# Designing a minibinder against TonB

The target was the protein TonB from Alteromonadales.

Target sequence: MRRILFLTSALALSACNSTSVVQDSGIQPIDFVGDKNALEKMWIVSKNDYPIYPTDAARRGISGCVDFSFVIDSEGKAQNIQVIKAIPDSTFISSATKSLKKFRWQPTKSNDERQPAITTLQLDFSTTPVMKVAECIAGDA

Starting binder sequence: EKTYRFNVKARPNDDTEGYDVEVTVSSDRVTVTLYGPPPSDDLELVIATEEIDGGLVPVPYYERKDDDDDQ

Structure prediction before any mutation:
């Protein structure tokens, strides 16, 4: 048998394989930012993981927060995680991010289609009964 | 929104007073509150999750910071 010199056009090869995305079907997420009542009608937290309070911050009495924006995908996982607030600076980001990545959501009966959702979650770290960091108190009703 | 309050010992067999921890959970916010300084620099507070009666419940404990160097 002779070797066949492939004259294959490169076209056919590269067409299909590298463009997979995490999202099921490319359904656009609905924006529920600032509307937690509407989000709760579609998605319920089914698993969460609590952040580790960084030991140095706890010993120094440093309180703070991290607020995230993200997408709940059709599998009930957080995707496209963005830090929208972190106080003080990077102190709590790593712990908070690790916790958020372990959260899971289940769709409600009103969401049989597993509609992806844009939402937020704030993780607070406090050494006092009432949060004293003003930038972390925002969002009262 | 649910609030959980714990008194956590630095070691399993510790007879001293523990360390108060509070966890508050809602759909858009989780708050971890530590009352007072941690027991030592060698310990970090871990809040595991256990399934109890079909629900996920936080279970805090102090664990030695990792010694990954070598087994």
């Amino acid at each position: 048998m002779r070797r066949i010199l492939f004259l294959t056009s490169a076209l056919a090869l590269s067409a299909c394989n590298s463009t997979s995305v995490v999202q099921d079907s490319g359904i656009q997420p609905i924006d529920f930012v600032g509307d937690k009542n509407a989000l709760e009608k579609m998605w319920i937290v089914s698993k969460n993981d609590y952040p580790i309070y960084p030991t140095d911050a706890a010993r120094r009495g440093i309180s703070g927060c991290v607020d995230f924006s993200f997408v709940i995908d059709s599998e009930g996982k957080a995707q496209n995680i963005q830090v929208i607030k972190a106080i003080p600076d990077s102190t709590f980001i790593s712990s908070a991010t690790k916790s958020l990545k372990k959260f899971r959501w289940q769709p409600t009966k009103s969401n049989d289609e597993r509609q992806p959702a844009i939402t937020t979650l704030q993780l607070d770290f406090s050494t006092t009964p009432v949060m004293k960091v003003a930038e972390c108190i925002a969002g009262d009703a | 929104e649910k609030t959980y309050r714990f008194n956590v010992k630095a070691r399993p067999n510790d007879d001293t007073e523990g360390y108060d921890v509070e966890v508050t959970v809602s759909s858009d916010r989780v708050t971890v509150t530590l009352y007072g300084p941690p027991p030592s620099d060698d310990l970090e507070l871990v809040i595991a999750t256990e399934e109890i009666d079909g629900g996920l419940v936080p279970v805090p404990y102090y664990e030695r910071k990792d010694d990954d160097d070598d087994q």

All the structures and binding effects that follow were predicted by computer, and none was measured in a laboratory.

Mutant 1. We begin with three edits to the binder: asparagine in place of Asp28, tyrosine in place of Val32 and methionine in place of Ile47. The way I see it, the prediction was a large loss for binding. In the starting design, Asp28 and Val32 had made backbone hydrogen bonds to the target strand running from Gln122 to Ser126, while Val32 and Ile47 lay against the target's Pro51 and Tyr50, respectively. The mutant could not be placed reliably on the target. Tyrosine may have been too bulky, but no single edit could be blamed.

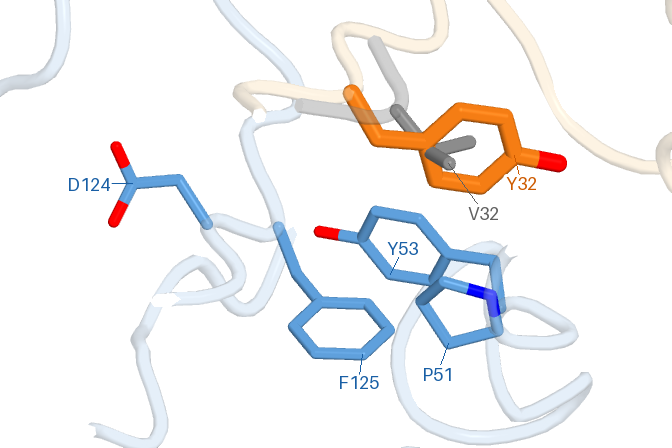
Tyrosine in place of Val32 near the target's Pro51, Tyr53, Asp124 and Phe125, with the old side chain gray, the new one orange and target residues blue. Throughout, dashed lines are the polar contacts of just the one model drawn; a bond that most other predictions lack is treated as absent in the text.

Mutant 2. Next came arginine in place of Tyr35, glutamine in place of Glu44 and alanine in place of Pro58. This mutant was expected to bind far less tightly than the starting design. The original residues had rested against the target's Pro129, Ile52 and Tyr50, in that order. Disturbing these nonpolar surfaces together may have cost too much, but without a dependable model of the complex I could not say which mattered.

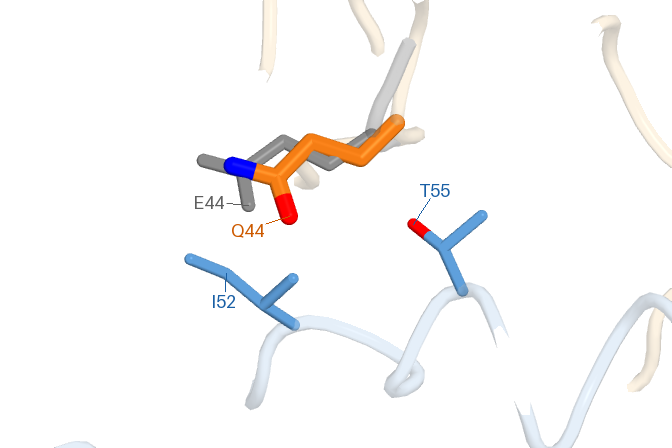
Glutamine in place of Glu44, with the target's Ile52 and Thr55.

Mutant 3. With glutamate in place of Asp28, tryptophan in place of Arg29 and leucine in place of Tyr35, predicted binding was likely to be much poorer. Again no trustworthy arrangement emerged. Arg29 had formed a salt bridge with the target's Asp124 and a hydrogen bond to the backbone of its Cys136. Tryptophan carries no charge to pair with an aspartate, which offered one possible explanation, though the other edits could have contributed.

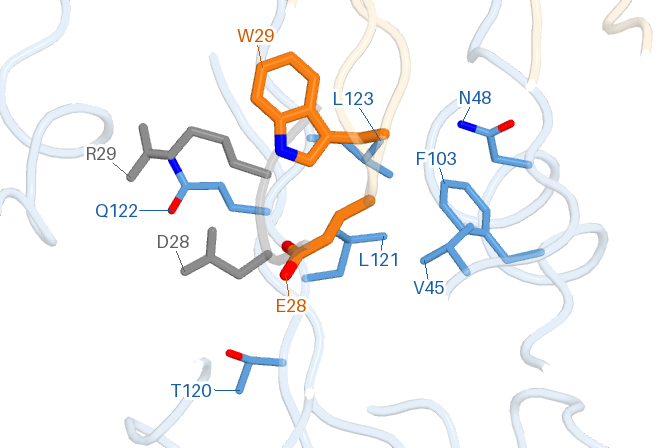
Tryptophan in place of Arg29 and glutamate in place of Asp28, laid onto the earlier design's pose near target residues including Thr120, Leu121, Gln122 and Leu123.

Mutant 4. Here the only edit was isoleucine in place of Val32, in the binder's third strand. By prediction, this mutant probably bound more strongly, and it became the best design so far. Like valine, isoleucine touched the target's Pro51 and kept the backbone hydrogen bonds to its Asp124 and Ser126. Both side chains branch close to the backbone, which suits a strand, so I inferred that the extra carbon filled the space a little better without upsetting the pairing.

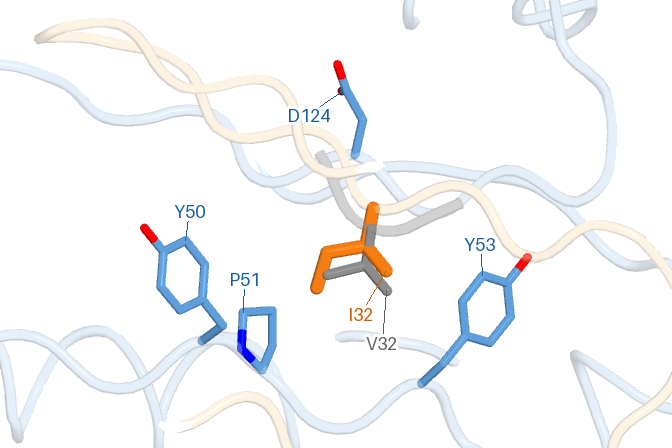
Isoleucine in place of Val32, among the target's Tyr50, Pro51, Tyr53 and Asp124.

Mutant 5. Building on that, this mutant had leucine in place of Pro38, alanine in place of Leu43 and alanine in place of Leu56. Computed affinity, with the best design so far as reference, decreased sharply. Leu38 reached the target's Thr55 and Ala58 but lacked proline's contact with its Arg59. Ala56 exchanged the target's Val45 and Ser46 for its Asn48 and Tyr50, while position 43 still only grazed the target. A loosened hold around the target's Arg59 was one plausible cause among several.

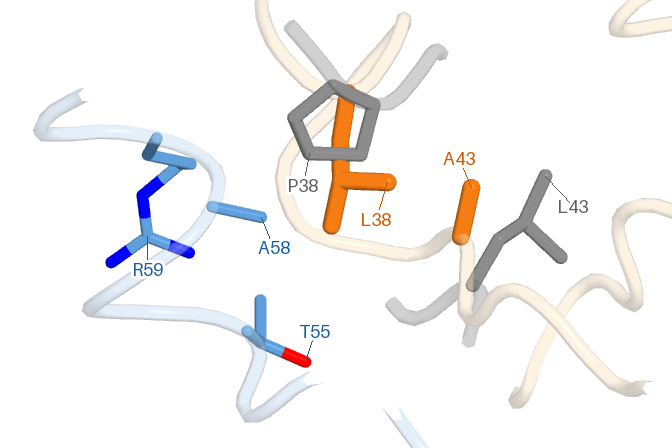
Leucine in place of Pro38 and alanine in place of Leu43, with the target's Thr55, Ala58 and Arg59.

Mutant 6. The mutant with phenylalanine in place of Ile32 showed greatly reduced binding in the predictions. The backbone hydrogen bonds survived, but the ring lay against the target's Tyr53 and the contact with its Pro51 disappeared. That suggested a site of limited size, where a step from valine to isoleucine fitted but an aromatic ring had to point elsewhere.

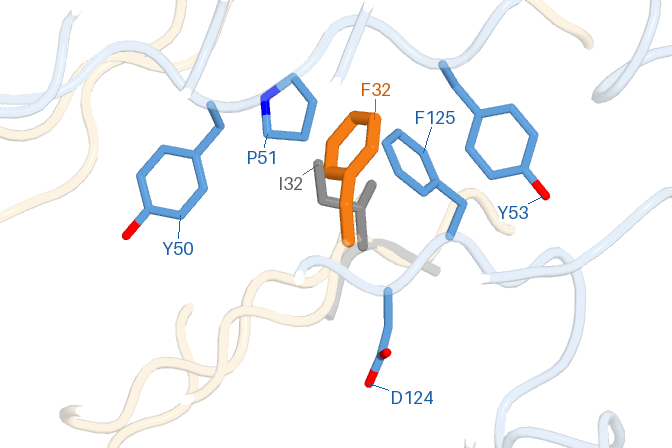
Phenylalanine in place of Ile32, with the target's Tyr50, Pro51, Tyr53, Asp124 and Phe125.

Mutant 7. Now take glutamate in place of Pro58, in the binder's fifth strand. As I read the model, this was a heavy loss for binding. Either residue touched the target's Tyr50, but a flexible, charged side chain is usually a poorer partner for an aromatic face than proline's ring. Contacts also vanished elsewhere, including that of the binder's Arg29 with the target's Gln122, so the edit may have shifted the wider fit.

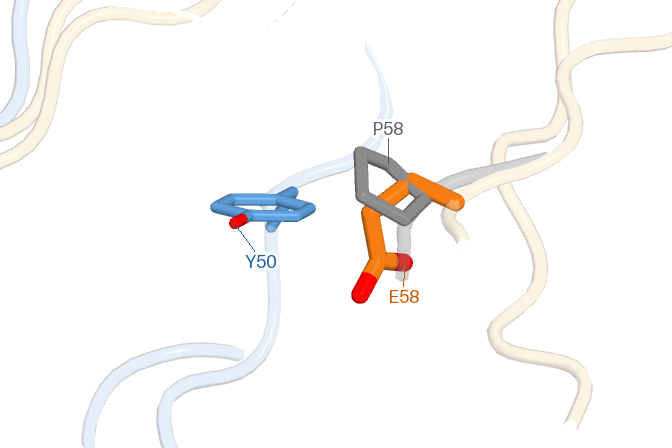
Glutamate in place of Pro58 beside the target's Tyr50, with the old binder laid onto the new pose.

Mutant 8. This one had tyrosine in place of Arg29, lysine in place of Ile32 and tyrosine in place of Thr33. It was predicted to bind far less tightly than the best design so far, and no convincing complex was found. All the edits fell in the strand that had paired with the target. They removed the charge facing the target's Asp124, put a charge where its Pro51 had been contacted and added bulk by its Ser126. Any of these might have done the damage.

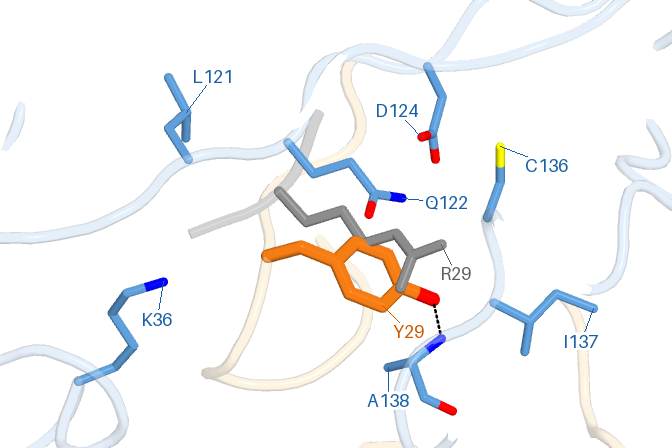
Tyrosine in place of Arg29, near target residues including Gln122, Asp124 and Cys136.

Mutant 9. With isoleucine in place of Leu43, binding was expected to be comparable, and the edit was not carried forward. Leucine had only brushed the target's Thr55, whereas isoleucine made a backbone hydrogen bond to it. Around the target's Arg59, the binder's Pro37 and Pro39 gained contacts while its Pro38 and Asp41 lost them. It looked like an even trade, with the side chain at 43 contributing little directly.

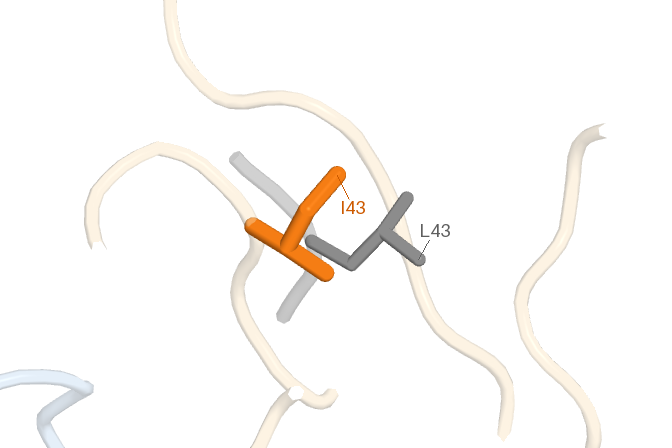
Isoleucine in place of Leu43, with no target residue close enough to be drawn.

Mutant 10. The mutant with phenylalanine in place of Pro38 probably bound less strongly, according to the calculation. This loop residue kept proline's contacts with the target's Ala58 and Arg59 and added its Thr55, so the contacts did not explain the decline. Proline restricts the backbone, and I suspected that it had helped hold the loop in shape.

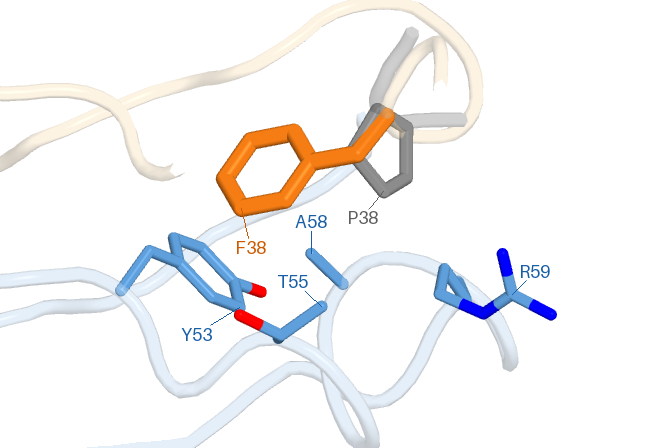
Phenylalanine in place of Pro38, with the target's Tyr53, Thr55, Ala58 and Arg59.

Mutant 11. Following the edit to phenylalanine in place of Leu34, at the end of the paired strand, modelled affinity decreased. The ring kept leucine's contact with the target's Tyr53 and extended to its Ala58. Meanwhile the binder's Pro38 came away from both Ala58 and Arg59 of the target. The larger side chain seemed to gain its reach by displacing the neighbouring loop.

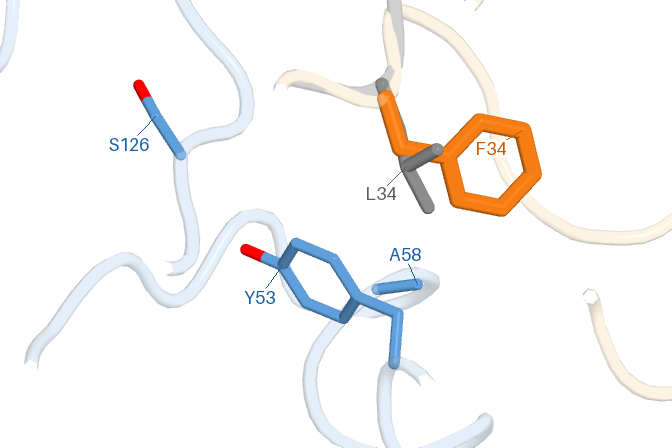
Phenylalanine in place of Leu34, with the target's Tyr53, Ala58 and Ser126.

Mutant 12. Then came glycine in place of Asp28, glutamate in place of Asp41 and glutamate in place of Leu56. This mutant showed improved predicted binding and became the best design so far. Gly28 gave up a contact with the target's Lys36 but kept the backbone hydrogen bond to its Gln122. Glu41 lay along the target's Arg59 without the former salt bridge, and Glu56 only skimmed the target. Elsewhere, the binder's Leu34 reached the target's Ala58, and its Pro37 and Pro39 engaged the target's Arg59. Perhaps the loop sat better, though no edit could claim the credit alone.

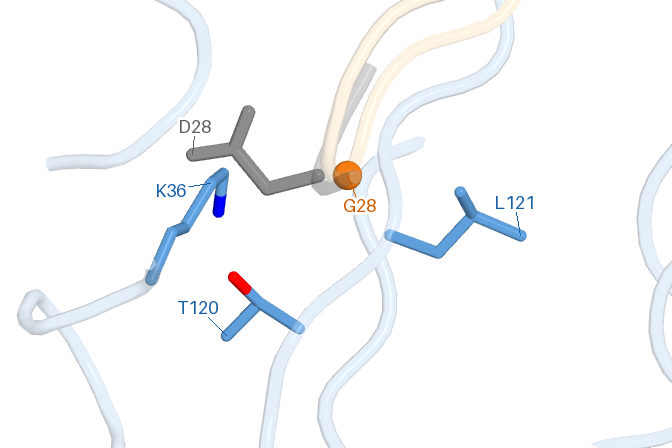
Glycine in place of Asp28, with the target's Lys36, Thr120 and Leu121.

Mutant 13. To that design were added methionine in place of Val30, tyrosine in place of Leu34 and proline in place of Glu41. The way I see it, the computed result was a large loss for binding. Each new residue kept its predecessor's partners, and Met30 also reached the target's Asn48. However, the binder's Val25 left the target's Tyr50, and its Pro37 and Pro38 lost touch with the target's Arg59 and Thr55, respectively. An aromatic ring at 34 may again have crowded the loop.

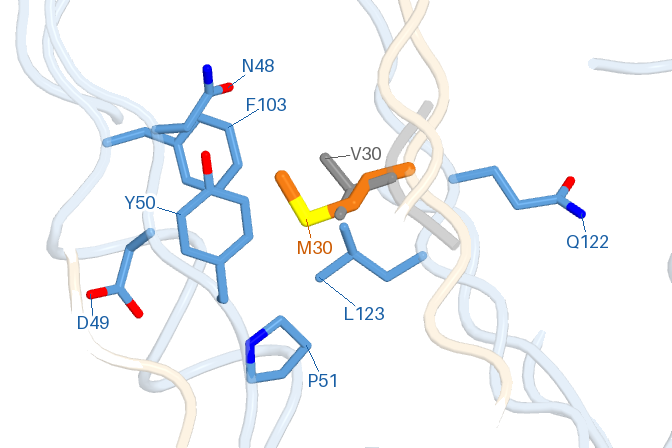
Methionine in place of Val30, with target residues including Asn48, Tyr50, Phe103 and Leu123.

Mutant 14. Consider valine in place of Ile32, asparagine in place of Leu34 and tryptophan in place of Glu41. This mutant was expected to bind much less tightly than the best design so far. Val32 kept the same partners but reversed an earlier gain. The smaller, polar Asn34 still touched the target's Tyr53 but no longer its Ala58, while Trp41 spread across the target's Asp56 and Arg59. Thinner nonpolar coverage along the strand could have outweighed that added surface.

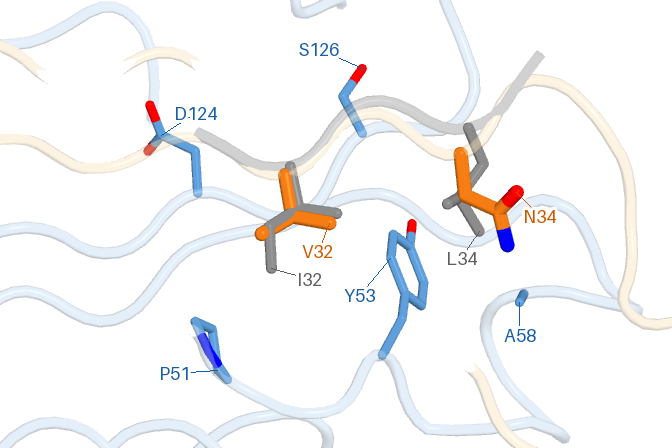
Valine in place of Ile32 and asparagine in place of Leu34, with the target's Pro51, Tyr53, Ala58, Asp124 and Ser126.

Mutant 15. With valine in place of Ile47, in the binder's fourth strand, predicted binding was about the same, so isoleucine stayed. Both residues sat against the target's Tyr50, and nothing changed elsewhere. Apparently either branched, nonpolar side chain could serve here.

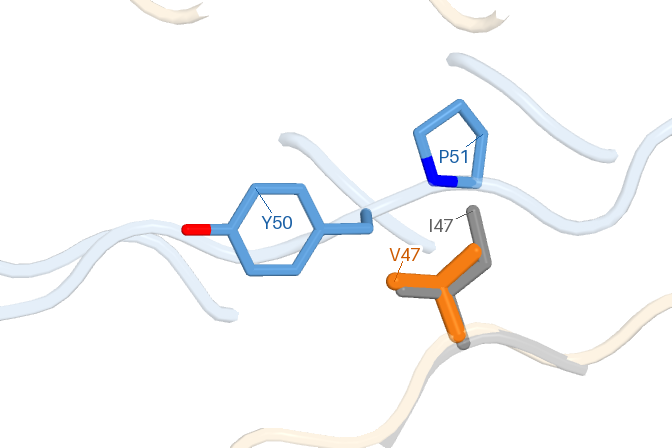
Valine in place of Ile47, with the target's Tyr50 and Pro51.

Mutant 16. This mutant carried valine in place of Ile32, aspartate in place of Glu41 and proline in place of Lys65. By the model's account, it probably bound far less strongly. Asp41 restored the salt bridge to the target's Arg59, yet the binder's Pro37 left that arginine and its Pro38 left the target's Thr55. Val32 kept its partners, and Pro65 lost lysine's marginal contact. Whichever edit was responsible, regaining a salt bridge had not been enough.

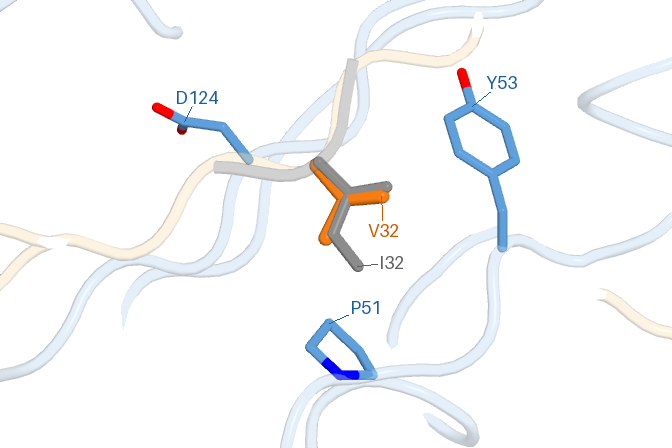
Valine in place of Ile32, with the target's Pro51, Tyr53 and Asp124.

Mutant 17. The next edits were isoleucine in place of Val30, aspartate in place of Gly36 and proline in place of Thr49. Predicted affinity increased, and this became the best design so far. Ile30 kept valine's contacts with the target's Tyr50, Phe103 and Leu123 and added its Asn48. Pro49 settled against the target's Tyr50, which threonine had scarcely reached, and the binder's Glu56 now hydrogen-bonded to the target's Asn48. Asp36 made no lasting contact. Fuller enclosure of the target's tyrosine seemed a reasonable explanation, but the edits were never separated.

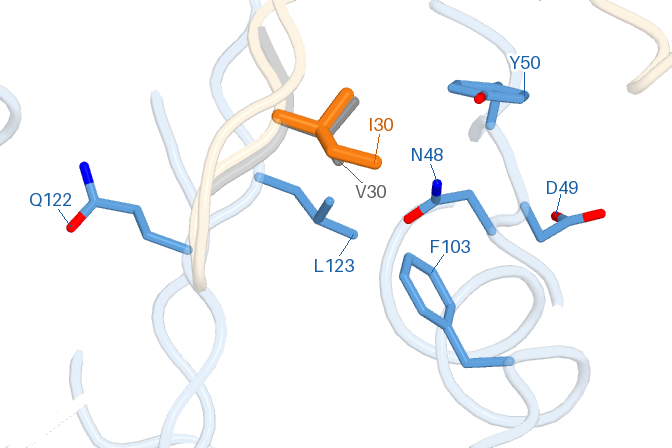
Isoleucine in place of Val30, with target residues including Asn48, Tyr50, Phe103 and Leu123.

Mutant 18. The mutant with asparagine in place of Tyr19, glutamate in place of Asp20 and proline in place of Glu41 showed sharply reduced binding in the calculations. Positions 19 and 20, in the binder's second strand, had no stable contact with the target before or after, and Pro41 still touched the target's Arg59. Yet the binder's Glu56 lost its hold on the target's Asn48. The effect may have passed through the binder's own fold, since the contacts at the edited positions did not account for it.

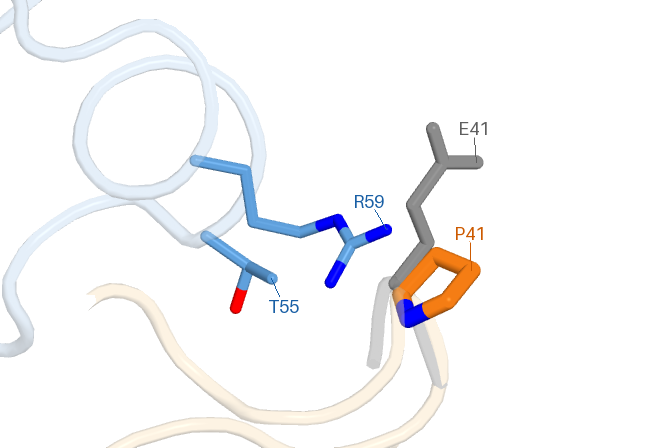
Proline in place of Glu41, with the target's Thr55 and Arg59.

Mutant 19. Here we had asparagine in place of Pro38. To my eye, the prediction was a loss for binding. Proline had nestled against the target's Thr55, Ala58 and Arg59, with a backbone hydrogen bond to the arginine, whereas asparagine only grazed that arginine. Since leucine and phenylalanine had also appeared here in poorer mutants, I inferred that proline's compact, rigid shape mattered more than nonpolar bulk.

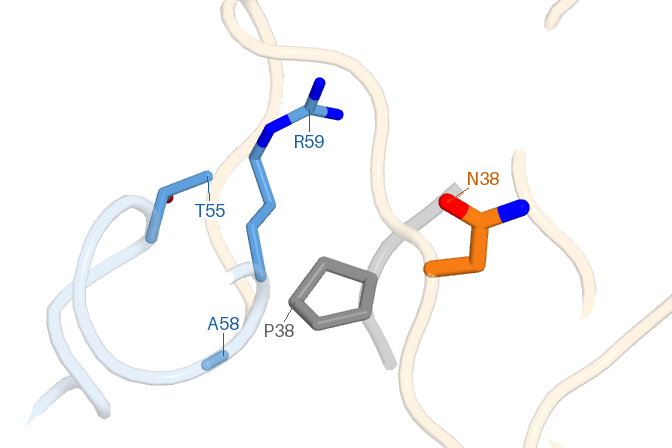
Asparagine in place of Pro38, with the target's Thr55, Ala58 and Arg59.

The best design overall was mutant 17, which was predicted to bind far better than the start, with a confidently modelled interface. It carried Ile32 from mutant 4, Gly28, Glu41 and Glu56 from mutant 12, and its own Ile30, Asp36 and Pro49.

Final binder sequence: EKTYRFNVKARPNDDTEGYDVEVTVSSGRITITLYDPPPSEDLELVIAPEEIDGGEVPVPYYERKDDDDDQ

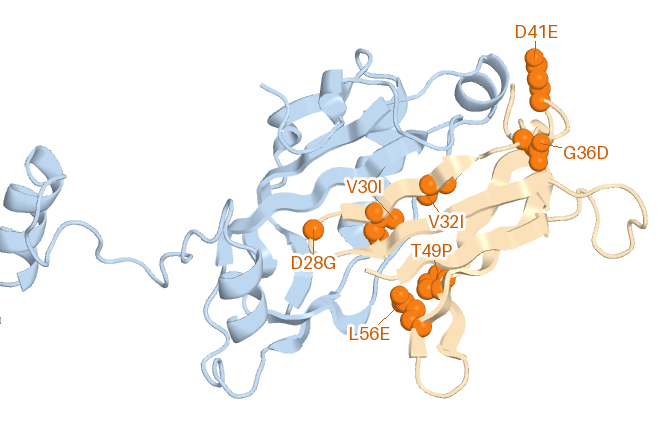
The whole final complex, with the target pale blue, the binder pale orange and the side chains that differ from the start as orange spheres.

So what did this target want? The predictions favored a binder whose positions 28, 30, 32 and 34 paired, backbone to backbone, with the target's strand from Gln122 to Ser126. Along it they favored medium-sized aliphatic side chains: isoleucine at 30 against the target's Tyr50, Phe103 and Leu123, isoleucine at 32 against its Pro51, and leucine at 34 against its Tyr53. Of these, only the gain at 32 was shown by a single edit. The binder's Arg29 and Thr31 supplied polar partners for the target's Asp124.

The favored design also surrounded the target's Tyr50 with compact nonpolar residues, namely the binder's Val23, Val25, Pro49, Pro58 and Ile47, for which valine did about as well. Its Glu56 offered hydrogen bonds to the target's Asn48 and Tyr50, and its Pro38 rested against the target's Thr55, Ala58 and Arg59.

The predictions argued against phenylalanine at binder positions 32 and 34, glutamate at 58 and replacing Pro38. Aromatic residues at 29 and proline at 41 appeared only in much poorer mutants, though always alongside other edits. Above all, they favored side chains that fitted the available space, over larger ones that merely reached more of the target.